# Changing a nanobody against a flavodoxin domain-containing protein from Blautia

Target, a flavodoxin domain-containing protein from Blautia: MREVIIYCSKTGFTKRYAQWLQESLGCSCIPWEEVQTVDLGSYDTVIFASWIHAGKIQQLPWFLSQSLKAATKIVLVTGAAPPDNEETRRTLEANFKDCRQEEYKVFYLQSGLCYEKMGWKDRLMMKVFSKMLDRMKEKDGTKKEMAGLVKNSFDYSKRENLQPVIEYAERHCR

Starting nanobody, with residues numbered sequentially along the chain: QVQLVETGGGLVQPGGSLRLSCTASGFTSLRDVTTWYRQAPGKQRELVAVINPYINWANYTDSVRGRFTISRDNTKNMVYLQMNSLKPEDTAVYYCNVLGNPSWGQGTQVTVSS

Predicted starting complex, target first:
Amino acid sequence: MREVIIYCSKTGFTKRYAQWLQESLGCSCIPWEEVQTVDLGSYDTVIFASWIHAGKIQQLPWFLSQSLKAATKIVLVTGAAPPDNEETRRTLEANFKDCRQEEYKVFYLQSGLCYEKMGWKDRLMMKVFSKMLDRMKEKDGTKKEMAGLVKNSFDYSKRENLQPVIEYAERHCR
Amino acid sequence: QVQLVETGGGLVQPGGSLRLSCTASGFTSLRDVTTWYRQAPGKQRELVAVINPYINWANYTDSVRGRFTISRDNTKNMVYLQMNSLKPEDTAVYYCNVLGNPSWGQGTQVTVSS
């Protein structure tokens, strides 16, 4: 069985997940920028890893447009929001709304937020956003969790988050 | 400066739905945090919903939670407020804005009346 990971990463979180998965599966791991050097039709499992930006999974339209013969197609989606975030769930549904549910297996992996890699304008916007969240009268714990998270840089990427992905890939690789 | 245009308001019966739209000229980043506010007659302008596309997260004031949904369409550079199960207390002029922008659009009137 032949597996390939293609990853699209901007701040390194998605790349880290892709590299951890590569170490566990022992397969090819190719950055999106080099994907035309690879014959995707020769693989039995194709894993596309990317990140959410402004409600869109980056480079997902390219991936969905490929006529892959692979029996197993996996999409790994990274984002700073917690896994139980309703907006993330809606965003995933919207990005795949025209796909048959059994065609792609989708996993969400929490990544992080790195203020050190933001420009000063974005950092200021996030600070104002954090203060706005503090002013919203809210009894839902979801708002309180996010308000705390965005005050500082954080990194919730963990190798253990890939365990369901590894189990799925190994089950369908056989 | 960002210029904002709100559309989609109107007269609707209780229990009805409307979708408000917001276009903004001068957006410089797809990561702009966008808000909806409303102002009822004789009341202060109040925050209704916020979406932060940088972290893909949205939130709502309690009075509209579960009934309203803020969303963003980056291909059309538009922000929406889907308003379901409308109540007379939702009657207000609705405004969109980007966080930190001092200028407001004209807003769009939503009237919920039987």

All structures and effects described here are computed rather than measured: likely, but unverified, predictions from a structural model.

1. What happens when the binder's CDR2 changes from I to P at position 55? The change is predicted to weaken binding greatly, so I55 stays. In the baseline, which here is the starting design, I55 rests against the target's A80 and F129, a greasy contact that suits its side chain. With P55 the model finds no placement it trusts, so there are no new contacts to compare. A likely reason is that proline is smaller than isoleucine and stiffens the loop.

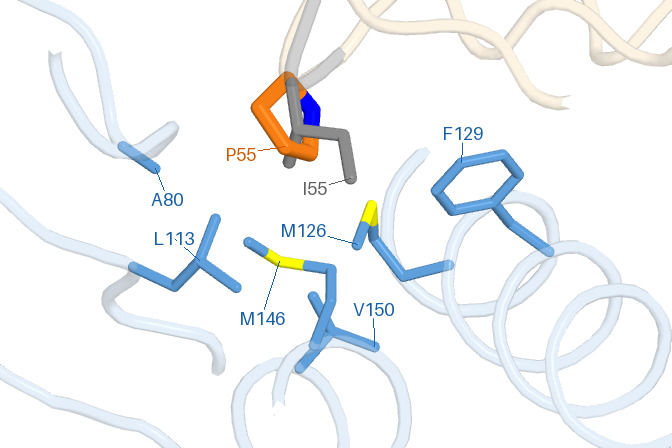
Close-up of I to P at position 55, with the old side chain in gray, the new one in orange and the target's residues, including A80 and F129, in blue. Each close-up shows one of several predicted models, with close polar atoms joined by dashes; the discussion ignores those that don't recur across predictions.

2. What does a change from G to D at position 100, in the binder's CDR3, do? It is predicted to strengthen binding, and D100 is carried into the baseline. G100 has no steady contact with the target. D100 forms salt bridges with the target's K131 and R135 and also touches M132. Elsewhere, the binder's V33 gains contact with V128, while N59 loses K143. The probable benefit is charge: an acidic side chain now faces two basic ones.

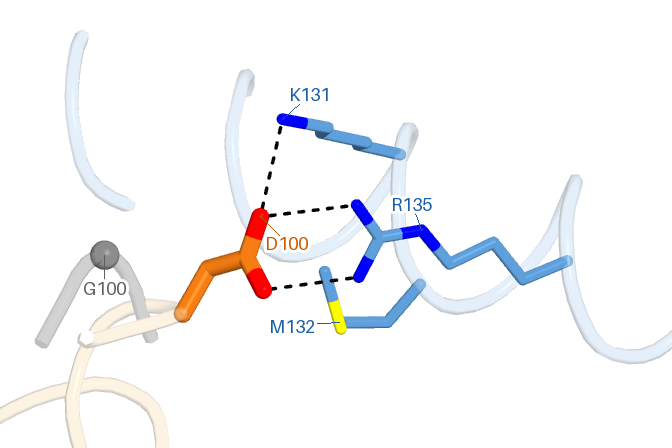
Close-up of G to D at position 100, with the target's K131, M132 and R135.

3. Can H stand in for Y at position 54, in CDR2? The predicted effect is roughly neutral, and the baseline keeps Y54. That tyrosine lies against the target's H53, M118 and D122. H54 still touches H53, adds M125, and forms hydrogen bonds to H53 and D122, but it loses M118. The new polar contacts may simply offset the loss of the larger aromatic side chain.

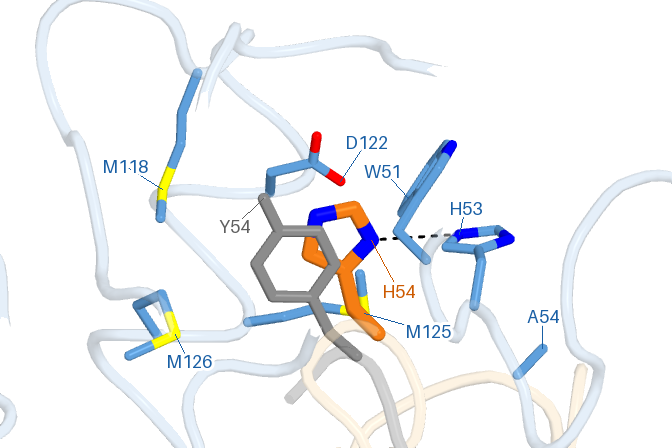
Close-up of Y to H at position 54, with the target's H53, M118, D122 and M125.

4. Would a larger side chain suit position 50, where CDR2 changes from V to F? This variant ranks lower than the baseline, so V50 remains. F50 keeps the valine's contacts with the target's F129, M132 and M136, and even adds L133. Its neighbors in the binder fare less well: V33 loses V128, while T35 and L47 both lose M132. The bulk of phenylalanine probably disturbs the surrounding contacts more than its own extra contact repays.

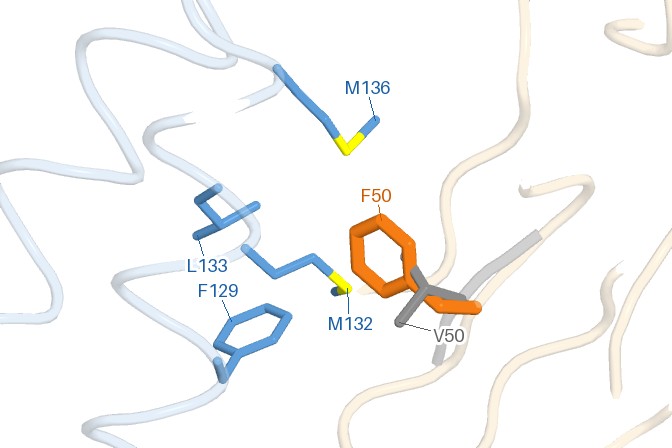
Close-up of V to F at position 50, with the target's F129, M132, L133 and M136.

5. How does the binder respond to two changes together, D to E at position 32 in CDR1 and Y to D at position 54 in CDR2? Binding is predicted to stay about the same, and neither change is kept. E32 makes the same marginal contact with the target's M125 as D32 did. D54 retains H53 but loses M118, and its negative charge sits near that of D122. Those contacts would suggest a poorer result, so they don't explain the near tie.

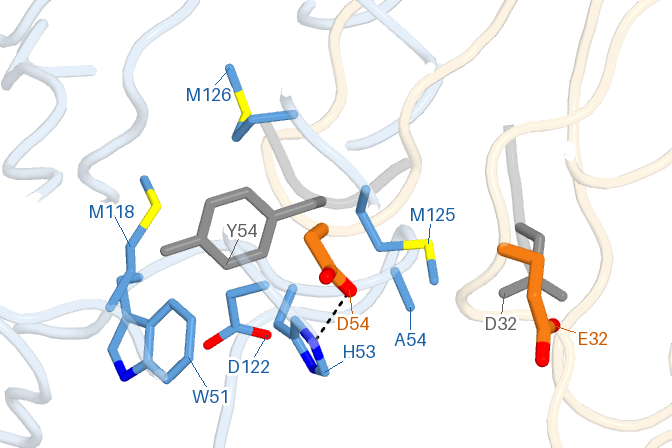
Close-up of D to E at position 32 and Y to D at position 54, with the target's H53, D122 and M125.

6. What if CDR2 changes at two places, Y to L at position 54 and A to S at position 58? The pair is predicted to improve binding, and both L54 and S58 join the baseline. L54 reaches the target's M125 and M126 while keeping D122, a good match between greasy side chains. At position 58, where alanine made only slight contact, the serine's backbone hydrogen-bonds to N85. The binder's P53, T61 and D62 gain contacts too, while W57 and N59 each lose one. Because the changes arrive together, the gain can't be assigned to either.

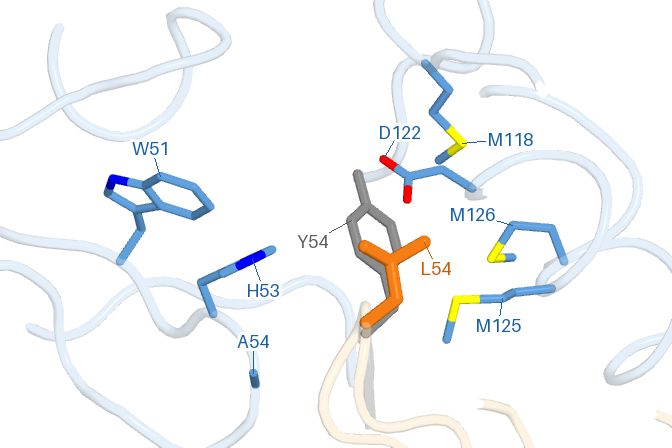
Close-up of Y to L at position 54, with the target's H53, D122, M125 and M126.

7. What follows from changing V to Y at position 33 in CDR1 together with N to V at position 52 in CDR2? The pair is predicted to impair binding severely, and the baseline is unchanged. There, V33 touches the target's M125, V128 and F129, and N52 lies against F129. The model doesn't settle on a reliable placement for the variant, so its contacts can't be read. Tyrosine may be too large for the space valine fills, but the result doesn't show which change does the harm.

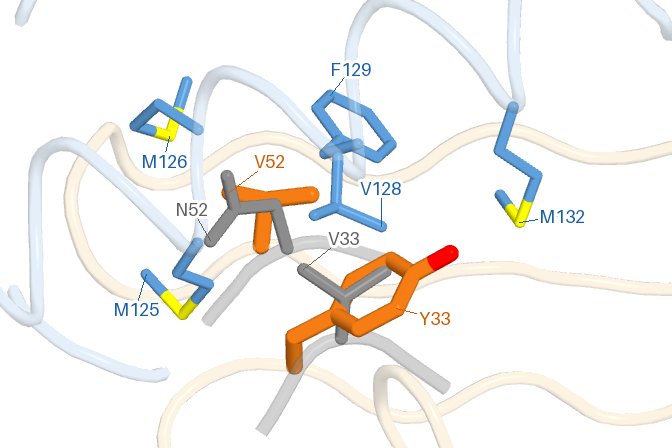
Close-up of V to Y at position 33 and N to V at position 52, with the target's M125, V128 and F129.

8. Does position 52 accept a charge, with N changed to D? The predicted effect is strongly negative, so N52 stays. Asparagine and aspartate are close in size, yet the contact with the target's F129 can no longer be placed with confidence. As this is a single change, the added negative charge is the natural suspect: it has no evident partner beside a greasy aromatic residue.

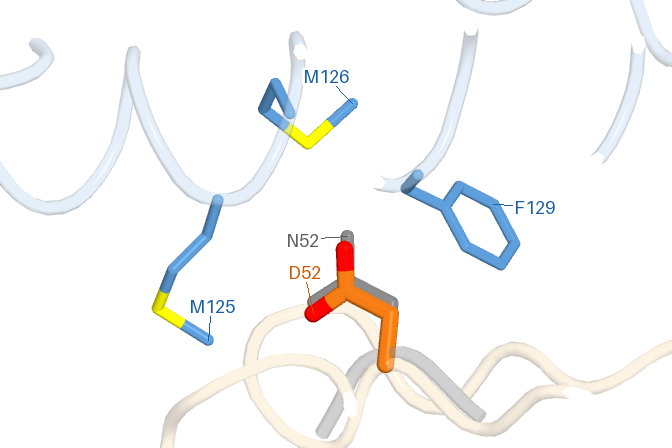
Close-up of N to D at position 52, with the target's M125, M126 and F129.

9. What do two larger side chains do, L for T at position 35 in CDR1 and Y for S at position 58 in CDR2? Together they are predicted to diminish binding greatly, and neither is adopted. L35 makes less of the target's M132 than T35 did. Y58 gains I52, A54, G55 and T91 but gives up the backbone hydrogen bond to N85. The whole binder shifts, and V33, L47 and V50 each lose a contact. Added bulk may force that shift, though the two changes can't be separated.

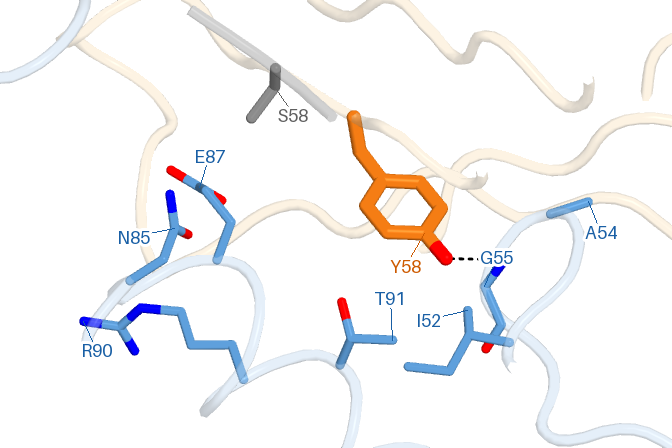
Close-up of S to Y at position 58, with the target's I52, A54, G55, N85 and T91.

10. Is T a workable replacement for N at position 52? This variant ranks lower, and N52 is retained. T52 still touches the target's F129. Around it, the binder's D32 gains M125 while P53 loses the same residue. These small exchanges don't really account for the drop; all they show is that keeping contact with F129 isn't enough.

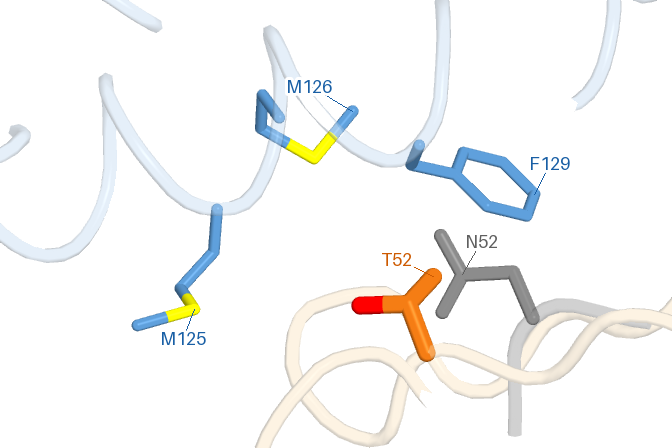
Close-up of N to T at position 52, with the target's M125, M126 and F129.

11. What does a smaller side chain do at position 56, where CDR2 changes from N to S? It is predicted to boost binding by a large margin, and S56 enters the baseline. N56 touches the target's I52 and T91 and hydrogen-bonds to T91. S56 keeps that hydrogen bond, swaps I52 for E87, and adds backbone hydrogen bonds to T88. Farther off, the binder's R65 gains a salt bridge with E138, while I55 and T61 each lose a contact. Serine's small size probably lets the loop's backbone engage the target more closely.

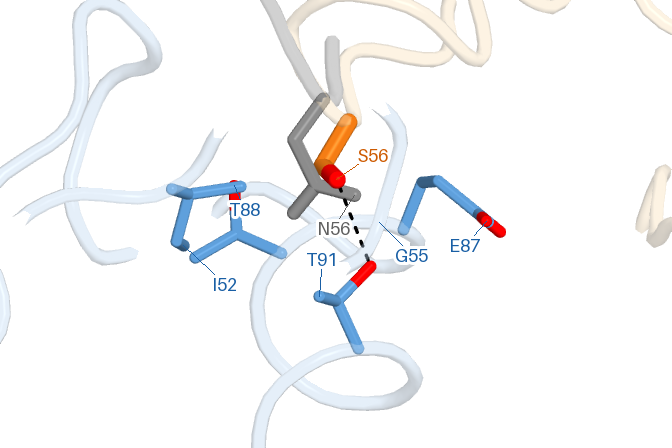
Close-up of N to S at position 56, with the target's I52, E87, T88 and T91.

12. Does a longer acid, E in place of D, make a difference at position 100? Hardly any is predicted, and D100 stays. E100 keeps the salt bridges with the target's K131 and R135 as well as the contact with M132. The binder's D62, however, loses its contacts with K137, E138 and K139. The shared negative charge likely explains why the two acids rank so closely.

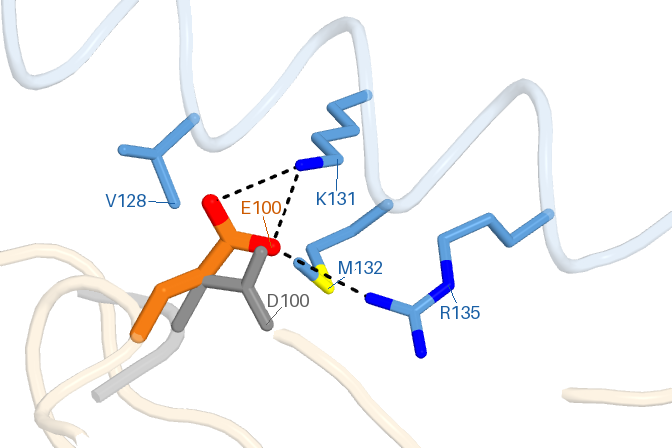
Close-up of D to E at position 100, with the target's K131, M132 and R135.

13. What if P becomes R at position 53 in CDR2 while D becomes A at position 100 in CDR3? The double variant is predicted to weaken binding, and both original residues remain. R53 gains a salt bridge with the target's E87 but gives up M125, which L54 loses as well. A100 has no charge to offer K131 and R135, so both salt bridges vanish. That loss is a plausible cause, although the change at position 53 may contribute.

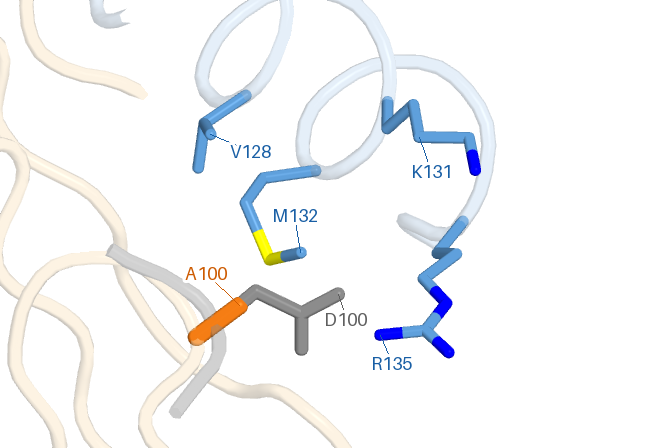
Close-up of D to A at position 100, with the target's V128, K131, M132 and R135.

14. Can position 58 take a slightly larger side chain, T instead of S? Binding is predicted to suffer heavily, so S58 is kept. T58 preserves the hydrogen bonds to the target's N85 and touches E87, but it loses the side-chain hydrogen bond to E87's backbone. Nearby, S56 loses its paired backbone hydrogen bonding with T88. Threonine has the same hydroxyl group as serine, so its extra size is the likelier problem.

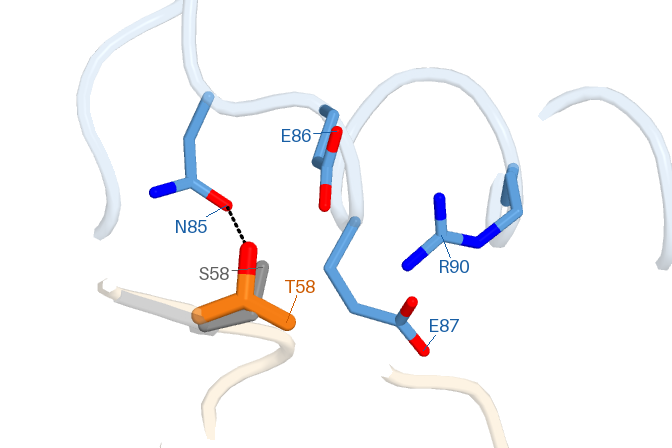
Close-up of S to T at position 58, with the target's N85, E86 and E87.

15. Would H at position 56, in place of S, make use of its greater reach? The predicted effect is negative, and S56 stays. H56 touches more of the target, adding I52, A54 and G55, and its side chain hydrogen-bonds to the backbone of A54 and G55. It keeps the backbone hydrogen bonds to T88 but loses the one to T91, and the binder's Y60 loses its hydrogen bond to E86. The larger side chain may cost more than its added contacts return.

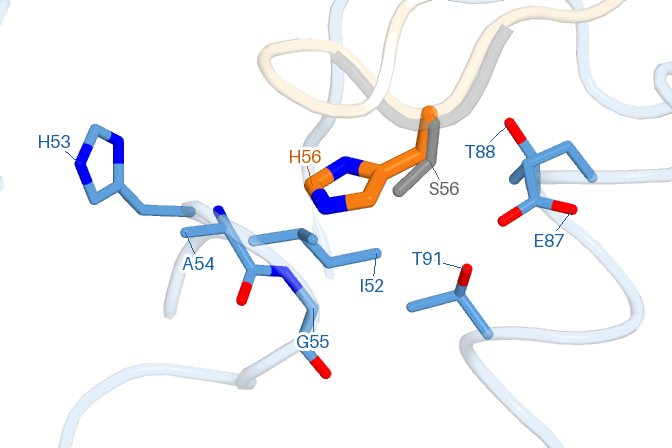
Close-up of S to H at position 56, with the target's A54, G55, E87, T88 and T91.

16. What comes of changing T to S at position 35 in CDR1 and S to D at position 56 in CDR2? Together they are predicted to impair binding severely, and the baseline keeps T35 and S56. S35 has only a faint contact with the target's M132. D56 reaches I52 and the backbone of G55 but loses E87, T88 and T91. The binder's I51 and L54 lose contacts as well. A negative charge brought near E87 is a likely handicap, but the share due to each change is unknown.

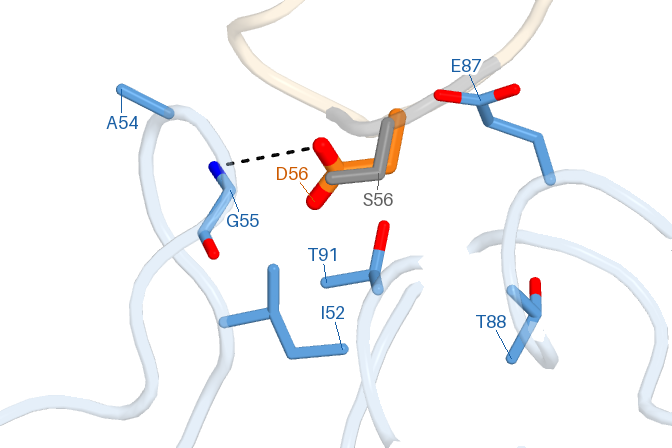
Close-up of S to D at position 56, with the target's I52, G55, E87, T88 and T91.

17. How does CDR2 cope with N to G at position 52 and S to R at position 58? Poorly: the pair ranks far below the baseline and is not adopted. G52 has almost no side chain to set against the target's F129. R58 lies against E87 but loses the hydrogen bonds to N85 and to E87's backbone. P53 gains M126 and F129, while I51 and L54 lose contacts. Losing polar contacts at both positions may matter, but neither change is tested alone.

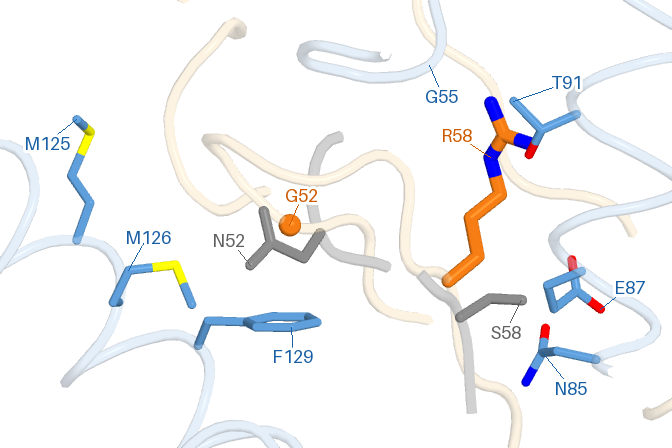
Close-up of N to G at position 52 and S to R at position 58, with the target's N85, E87 and F129.

18. Does R at position 58 fare differently when I becomes D at position 51, also in CDR2? The pair is predicted to diminish binding greatly, and I51 and S58 remain. R58 now forms a salt bridge with the target's E87 and a hydrogen bond to T91, yet the hydrogen bonds to N85 are gone. D51 loses the contact I51 made with E87, and S56 loses contacts with E87 and T88. The new salt bridge evidently doesn't make up for the rest, though the blame can't be divided.

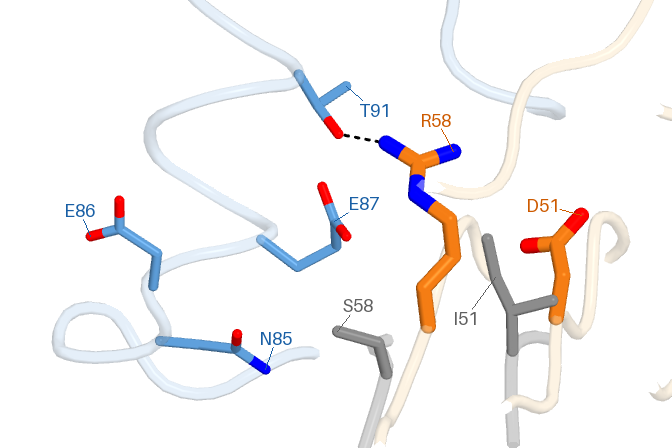
Close-up of I to D at position 51 and S to R at position 58, with the target's N85, E87 and T91.

The best design overall is therefore the baseline set by N to S at position 56. It carries four changes from the start, L54, S56, S58 and D100, and is predicted to bind far more strongly than the starting nanobody.

Final nanobody: QVQLVETGGGLVQPGGSLRLSCTASGFTSLRDVTTWYRQAPGKQRELVAVINPLISWSNYTDSVRGRFTISRDNTKNMVYLQMNSLKPEDTAVYYCNVLDNPSWGQGTQVTVSS

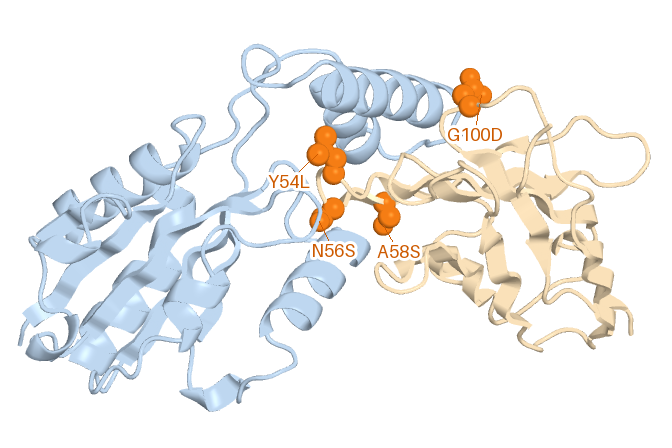
The whole final complex, with the target in pale blue, the binder in pale orange and the side chains that differ from the start as orange spheres.

What does this target want from a binder? The predictions favor a compact CDR2 set against a greasy patch, with an acid in CDR3 beside it. The patch centers on the target's M125, F129 and M132. Facing it, V at position 50 does better than F, and I at position 55 far better than P. V33 also sits here, though its only replacement was tested alongside another change.

Position 52 is the strictest: N outranks D and T alone, and V and G in pairs. Position 54 is more forgiving. Y and H rank about equally, D does no harm in a pair, and L appears only in a pair that helps.

Near the target's N85, E87, T88 and T91, small polar side chains are favored. S at position 56 beats N and H, and D fares badly in a pair. At position 58, S clearly beats T, while Y and R fail only in pairs. Extra bulk here is best avoided, even when it brings new contacts.

At position 100, the target's K131 and R135 call for an acid. D beats G and roughly equals E, while A loses ground in a pair. T35, I51 and P53 are also best left alone, but more tentatively, since each was changed only alongside another residue.